# Substitutions in a nanobody designed against a DUF35 protein

The target is a DUF35 domain-containing protein from Candidatus Marsarchaeota, possibly represented here by a single domain. The site spans a helical stretch near the N-terminus, a set of strands and the neighbouring loops. The binder is a nanobody, numbered sequentially along its chain. Every structure and binding outcome below is computed rather than measured.

Target sequence: MDSQFHSQLKTKKSFLEGLKRGEILFSQCEKCSQKYLPPREICKVCGSKSLALKPVDLSHAKVVACTFIQVPPERYSNEEGYGIAVVEFKDNLRLLGRLNTALKDPIKIVGLNVKVVVEKSKPDFWFEL

Starting design: QVQLQESGGGLVQAGGSLRLTCALSERDSSIKRLGWFRQPPGKEREFVASLIVLTGLTHYTDSVKGRFTISRDNAENTLYLQMNSLKTEDTAVYYCAAATLLLGDEPEWWDYWGQGTQVTVSS

This is the structural model for those sequences.
């Protein structure tokens, strides 16, 4: 269904629709080839508004940084140890997200491959080891 | 759906301090970030500070680092912005915001917004 109005497409709307399809989208400037994750509507390098949205190759996902919350033992609901990771994909694209893992040692985790989980119904995403 | 309500704005002399408060109407486990934005006169809304709910990690725009502190009282479901050493360029309407994704600092990536509270810094 082509839009009949001239309003600009919102990058967030497209990103969320991508998640509903199981995809994480990045944008690439069609003028200077600069890539952005999360996607941008305007290129920071050249100012072009002509950027293509493309799916990230989720099969190449590696942890480059992570951290965990420590919670006192007598106080928690989810057994804590929730993590946050920066994950690198092909072409140095990086994305911050929740990391779900029983292993909570960043030294052992950095460099490992992760599974990218995309929850289509909400939508949402996170990383799993 | 969560609603956000700011308070604590007002008129203050340069060098002074204010503390902004944002009450969240309910807990929402889908919220991943809480933050503050501001809209100076005649300008677009801009990022000030954020806090990642899971980790407590904070981020600040360069112009407020060392002067502003974002913090959270989980028991009261309340977000704060302590603003010290205020400058006239800090004059703006300040907005509390929440996001369900850990994405960019641009306003479009934030889902819930308060009504805004005016902060005016006089010389």

Each variant is made from the best design so far and compared with it. Substitutions are always in the binder.

## 1. G56V and L102G

Adding G56V and L102G should make binding much weaker. No reliable pose emerges. Gly56 in CDR2 has no steady contact, whereas Leu102 in CDR3 rests on the target's Leu96 and Gly97. Glycine gives up that hydrophobic packing, although valine could also strain CDR2.

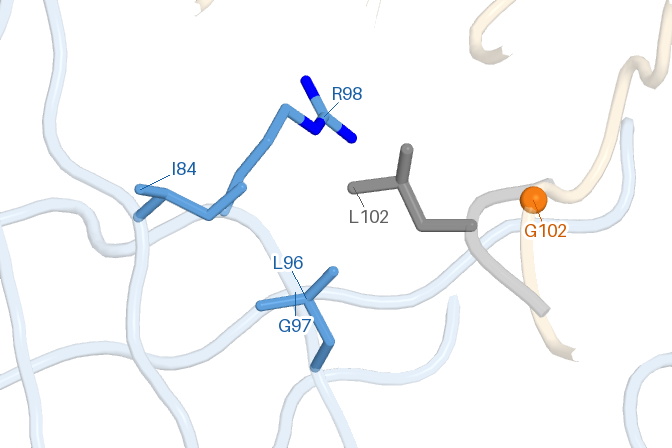
L102G near target Ile84, Leu96, Gly97 and Arg98, with the old side chain gray, the new one orange and target residues blue. Throughout, dashed lines are the polar contacts of just the one model drawn; the text follows the consensus of the predictions, so the two can differ.

## 2. W110Q and D111W

Predicted binding under W110Q and D111W is severely impaired. The complex cannot be placed with confidence. In CDR3, Trp110 grazes the target's Lys12 and Asp111 forms a salt bridge with it. Tryptophan cannot supply that charge, but either substitution may contribute.

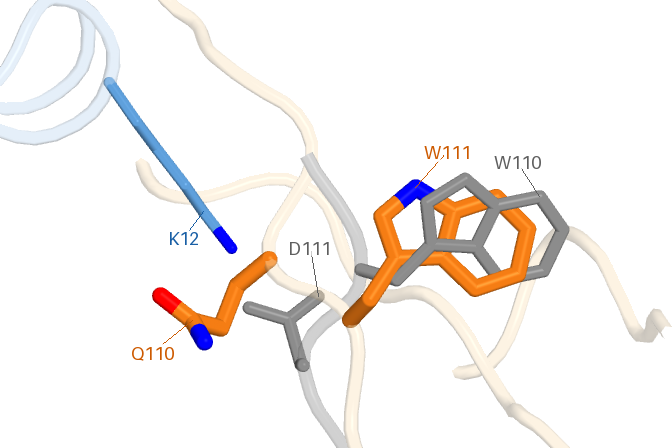
W110Q and D111W laid onto the earlier pose, beside target Lys12.

## 3. W110D

Computationally, the W110D variant binds less well than the best design so far. Aspartate replaces a glancing contact with a backbone hydrogen bond involving the target's Lys12, so the contacts do not explain the loss. The aromatic ring may help shape CDR3.

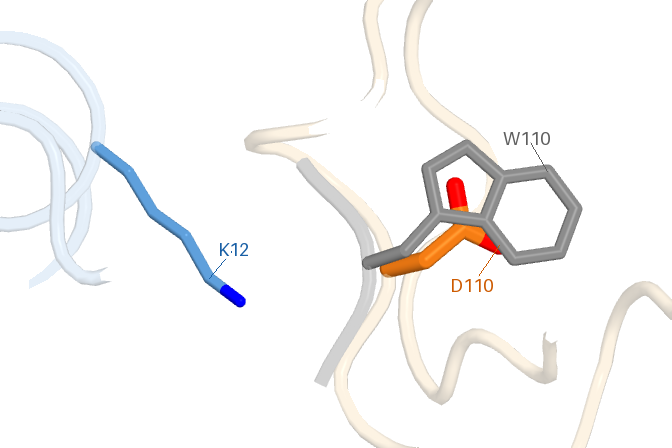
W110D beside target Lys12.

## 4. V53P and L54I

Adding V53P and L54I to CDR2 should leave binding about the same. Neither residue at 53 touches the target steadily. Leu54 packs against target Tyr82, Gly83 and Ile84, whereas Ile54 only brushes Ile69, Glu79 and Ile84. That packing appears dispensable here, and the starting design stays.

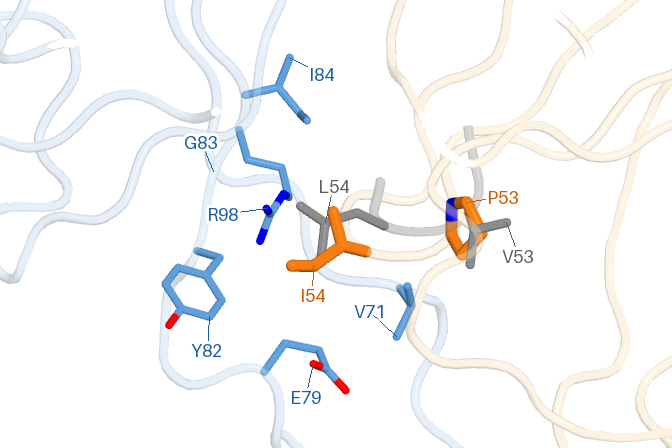
V53P and L54I near target Glu79, Tyr82, Gly83 and Ile84.

## 5. L101M and L102S

Modelled binding under L101M and L102S is impaired. In CDR3, Met101 packs against the target's Leu16, which leucine only skims. Small, polar Ser102, however, barely reaches target Leu96 and loses Gly97. The lost packing plausibly outweighs the gain, though the substitutions are not separated.

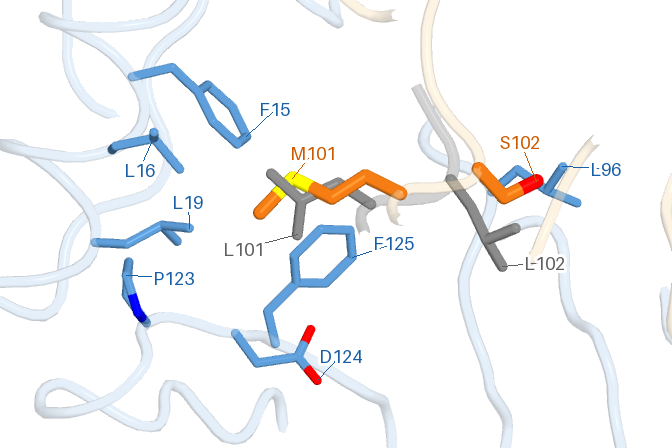
L101M and L102S near target Leu16, Leu96 and Asp124.

## 6. K32F and W109G

The variant carrying K32F and W109G is computed to bind far less well. It has no dependable pose. Lys32 in CDR1 only grazes the target's Arg98, but Trp109 in CDR3 covers target Lys12, Phe15, Pro38 and Pro39. Removing so broad a ring is a likely, though unproven, cause.

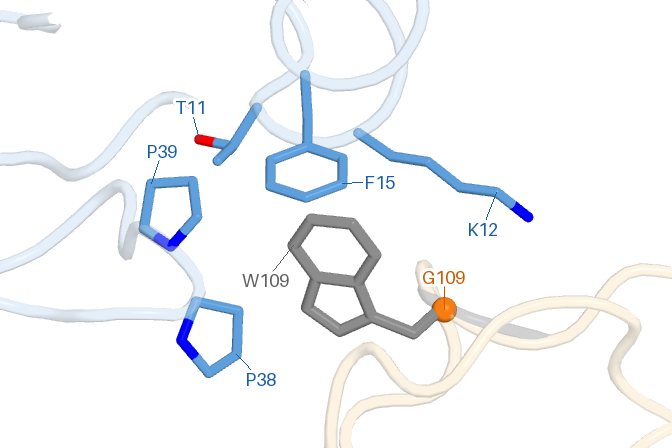
W109G laid onto the earlier pose, near target Lys12, Phe15, Pro38 and Pro39.

## 7. L54I and L103F

Adding L54I and L103F should make binding tighter. Ile54 again makes only light contact, with target Ile69 and Ile84. Phe103 in CDR3 keeps leucine's partners, target Phe15 and Pro38, and also reaches Leu95 and Phe125. The larger ring may fill this hydrophobic pocket better, although it is not tested alone. Both substitutions are carried forward.

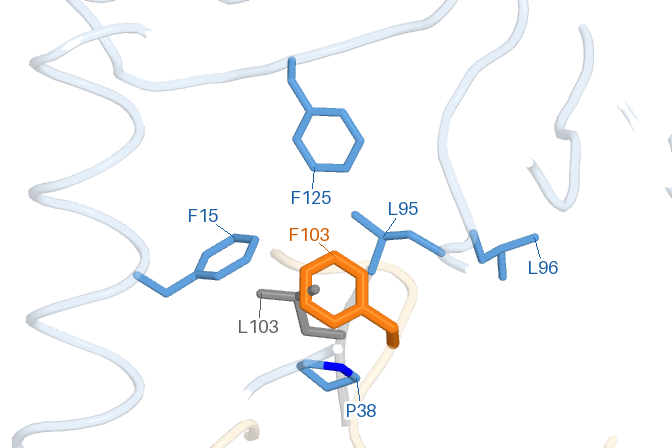
L103F among target Phe15, Pro38, Leu95 and Phe125.

## 8. F103Y

Predicted binding under F103Y is weakened. Tyrosine retains target Phe15, Pro38 and Phe125 but loses Leu95, suggesting that its hydroxyl fits poorly in a nonpolar pocket. A new salt bridge from binder Asp105 to target Arg40 and a hydrogen bond from binder Glu108 to the target's Thr11 backbone do not compensate.

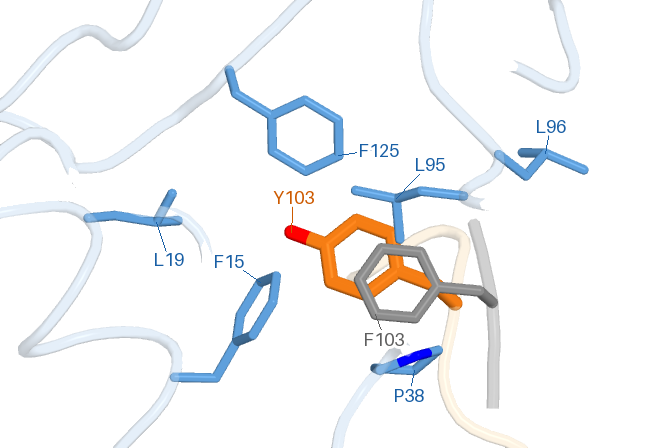
F103Y among target Phe15, Pro38, Leu95 and Phe125.

## 9. W110Y

Computationally, the W110Y variant binds comparably to the best design so far. Neither ring contacts the target steadily, though the pose shifts and binder Leu57 leaves target Thr67. Tolerance of tyrosine but not aspartate fits a structural role for an aromatic residue. Trp110 is retained.

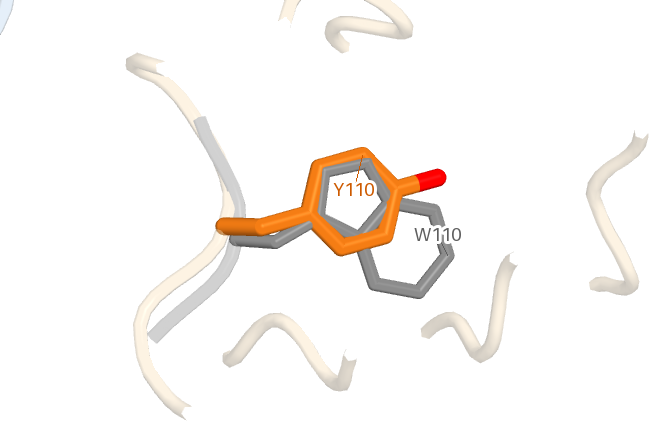
W110Y, with no target residue close enough to be drawn.

## 10. S29Y and E106N

Adding S29Y and E106N should weaken binding. In CDR1, Tyr29 packs against target Arg75 and Tyr76, where serine has no steady contact. In CDR3, neutral Asn106 forfeits glutamate's salt bridge to target Arg40. The lost charge pair may matter more than the new packing.

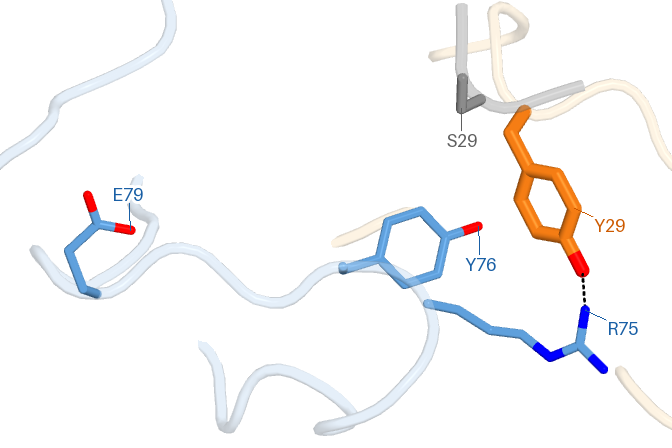
S29Y near target Arg75, Tyr76 and Glu79.

## 11. T55W

Modelled binding under T55W is improved. Thr55 in CDR2 packs against target Thr67 and Ile84. Tryptophan spreads over Phe68, Ile69, Tyr82, Gly83 and Ile84 and hydrogen bonds to the Tyr82 backbone, while binder Leu102 also gains contact with Ile84. The indole seems well suited to a hydrophobic surface with an accessible backbone, and it is kept.

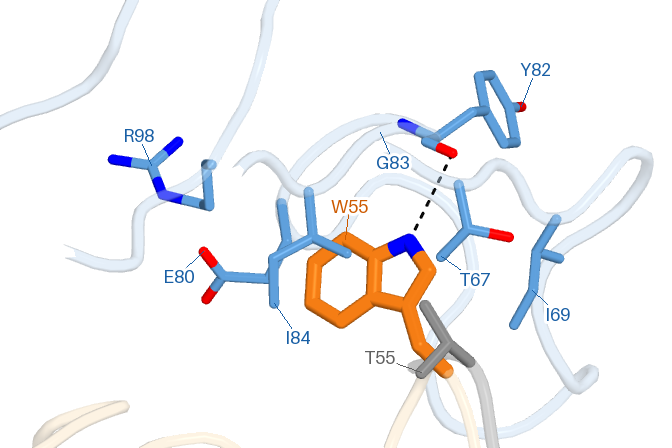
T55W near target Thr67, Ile69, Tyr82, Gly83 and Ile84.

## 12. G104V and W109N

The variant carrying G104V and W109N is computed to bind far worse. Its pose is uncertain. Asparagine cannot match Trp109's coverage of target Thr11, Lys12, Phe15, Pro38 and Pro39. Gly104 lightly touches Pro38, so valine might also crowd the target or distort CDR3.

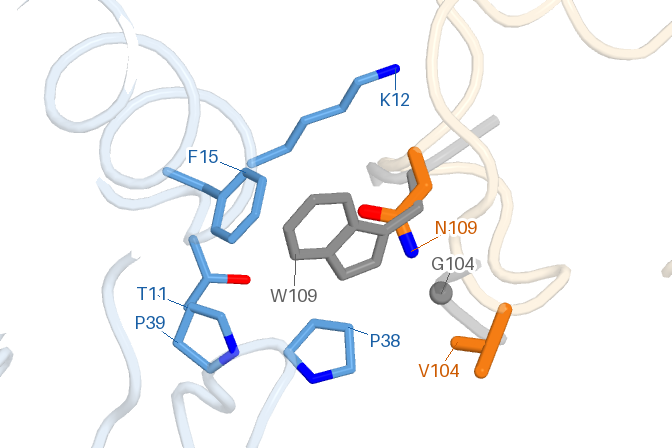
G104V and W109N near target Lys12, Phe15, Pro38 and Pro39.

## 13. W109Y

Adding W109Y should make little difference to binding. Tyrosine packs against only Lys12 and Pro38 of the target but hydrogen bonds to its Pro39 backbone, and binder Leu101 gains packing on Lys12. These gains may offset the smaller ring. Trp109 stays.

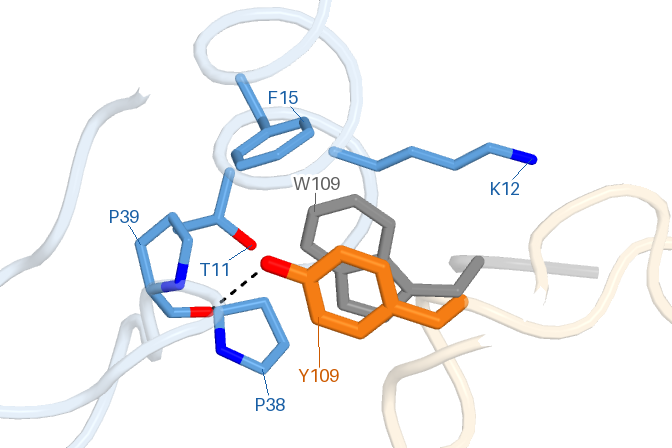
W109Y near target Lys12, Phe15, Pro38 and Pro39.

## 14. I54L and E108D

Predicted binding under I54L and E108D is improved. Position 54 trades target Glu79 for Ile69, Pro73 and Tyr76, more natural partners for a hydrophobic side chain. In CDR3, the shorter Asp108 keeps the hydrogen bonds to the target's Thr11 and Lys12 backbone, adds one to Thr11 and avoids the like charge of Glu41.

Elsewhere, binder Leu101 packs on target Lys12, binder Asp105 pairs with Arg40, and binder Glu106 hydrogen bonds to the Glu41 backbone. Credit cannot be divided between the substitutions, and both are carried forward.

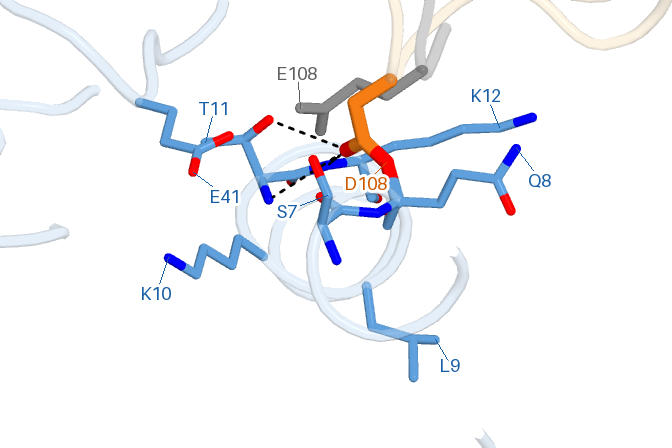
E108D near target Thr11, Lys12 and Glu41.

## 15. L102F

Computationally, the L102F variant binds about as well as the best design so far. Leucine packs against target Ile84 and Gly97, and phenylalanine against Ile84, Leu96 and Arg98. Either hydrophobic side chain seems adequate, and leucine remains.

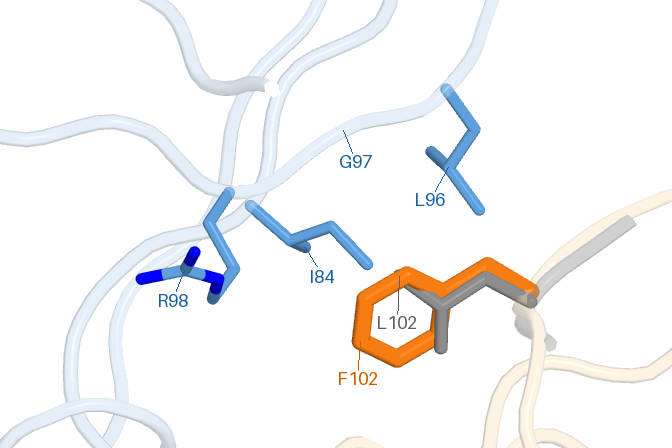
L102F near target Ile84, Leu96, Gly97 and Arg98.

## 16. T100V and L102R

Adding T100V and L102R should make binding much weaker. No convincing pose is found. Thr100 in CDR3 only grazes the target's Lys12, while Arg102 would bring a positive charge to a hydrophobic patch beside target Arg98. That mismatch is plausible, but valine may contribute.

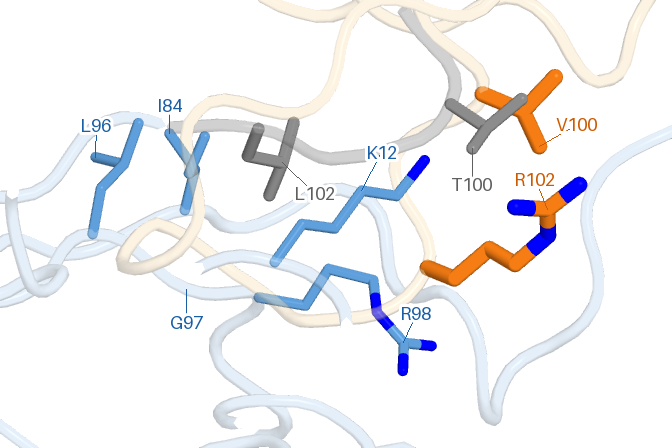
T100V and L102R laid onto the earlier pose, near target Lys12, Ile84, Gly97 and Arg98.

## The final design and what the target favors

The best design is variant 14, which differs from the start by T55W, L103F and E108D. It is predicted to bind far better, with a confidently modelled interface.

Final design: QVQLQESGGGLVQAGGSLRLTCALSERDSSIKRLGWFRQPPGKEREFVASLIVLWGLTHYTDSVKGRFTISRDNAENTLYLQMNSLKTEDTAVYYCAAATLLFGDEPDWWDYWGQGTQVTVSS

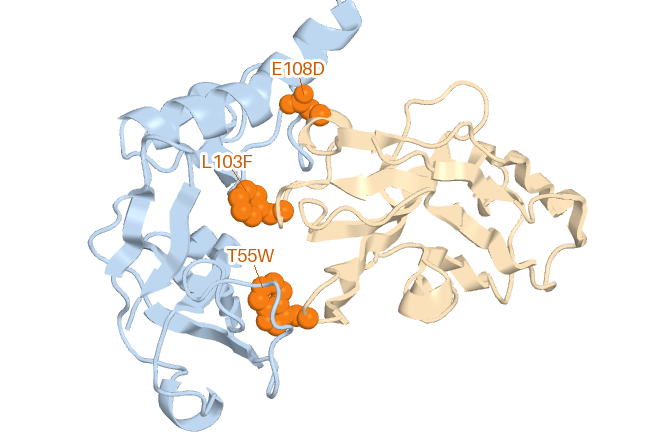
The final complex, with the target pale blue, the binder pale orange and side chains that differ from the start as orange spheres.

The predictions favor hydrophobic packing from both CDR2 and CDR3. Binder Trp55 covers the target's Ile69 and Tyr82 to Ile84, with Leu54 alongside. Position 102 accepts leucine or phenylalanine against target Ile84, while 103 prefers phenylalanine to tyrosine in the pocket of target Phe15, Pro38, Leu95 and Phe125. Position 109 accepts tryptophan or tyrosine over target Lys12 and Pro38.

Around this core, the predictions favor acidic binder residues: Asp105 facing target Arg40 and Lys44, Glu106 facing Arg40, Asp111 facing Lys12, and the short Asp108 hydrogen bonding at Thr11. They disfavor aspartate in place of the aromatic residue at 110. On the less direct evidence of paired substitutions, they also argue against small or charged residues at 102, losing the ring at 109, and removing the charge at 106 or 111.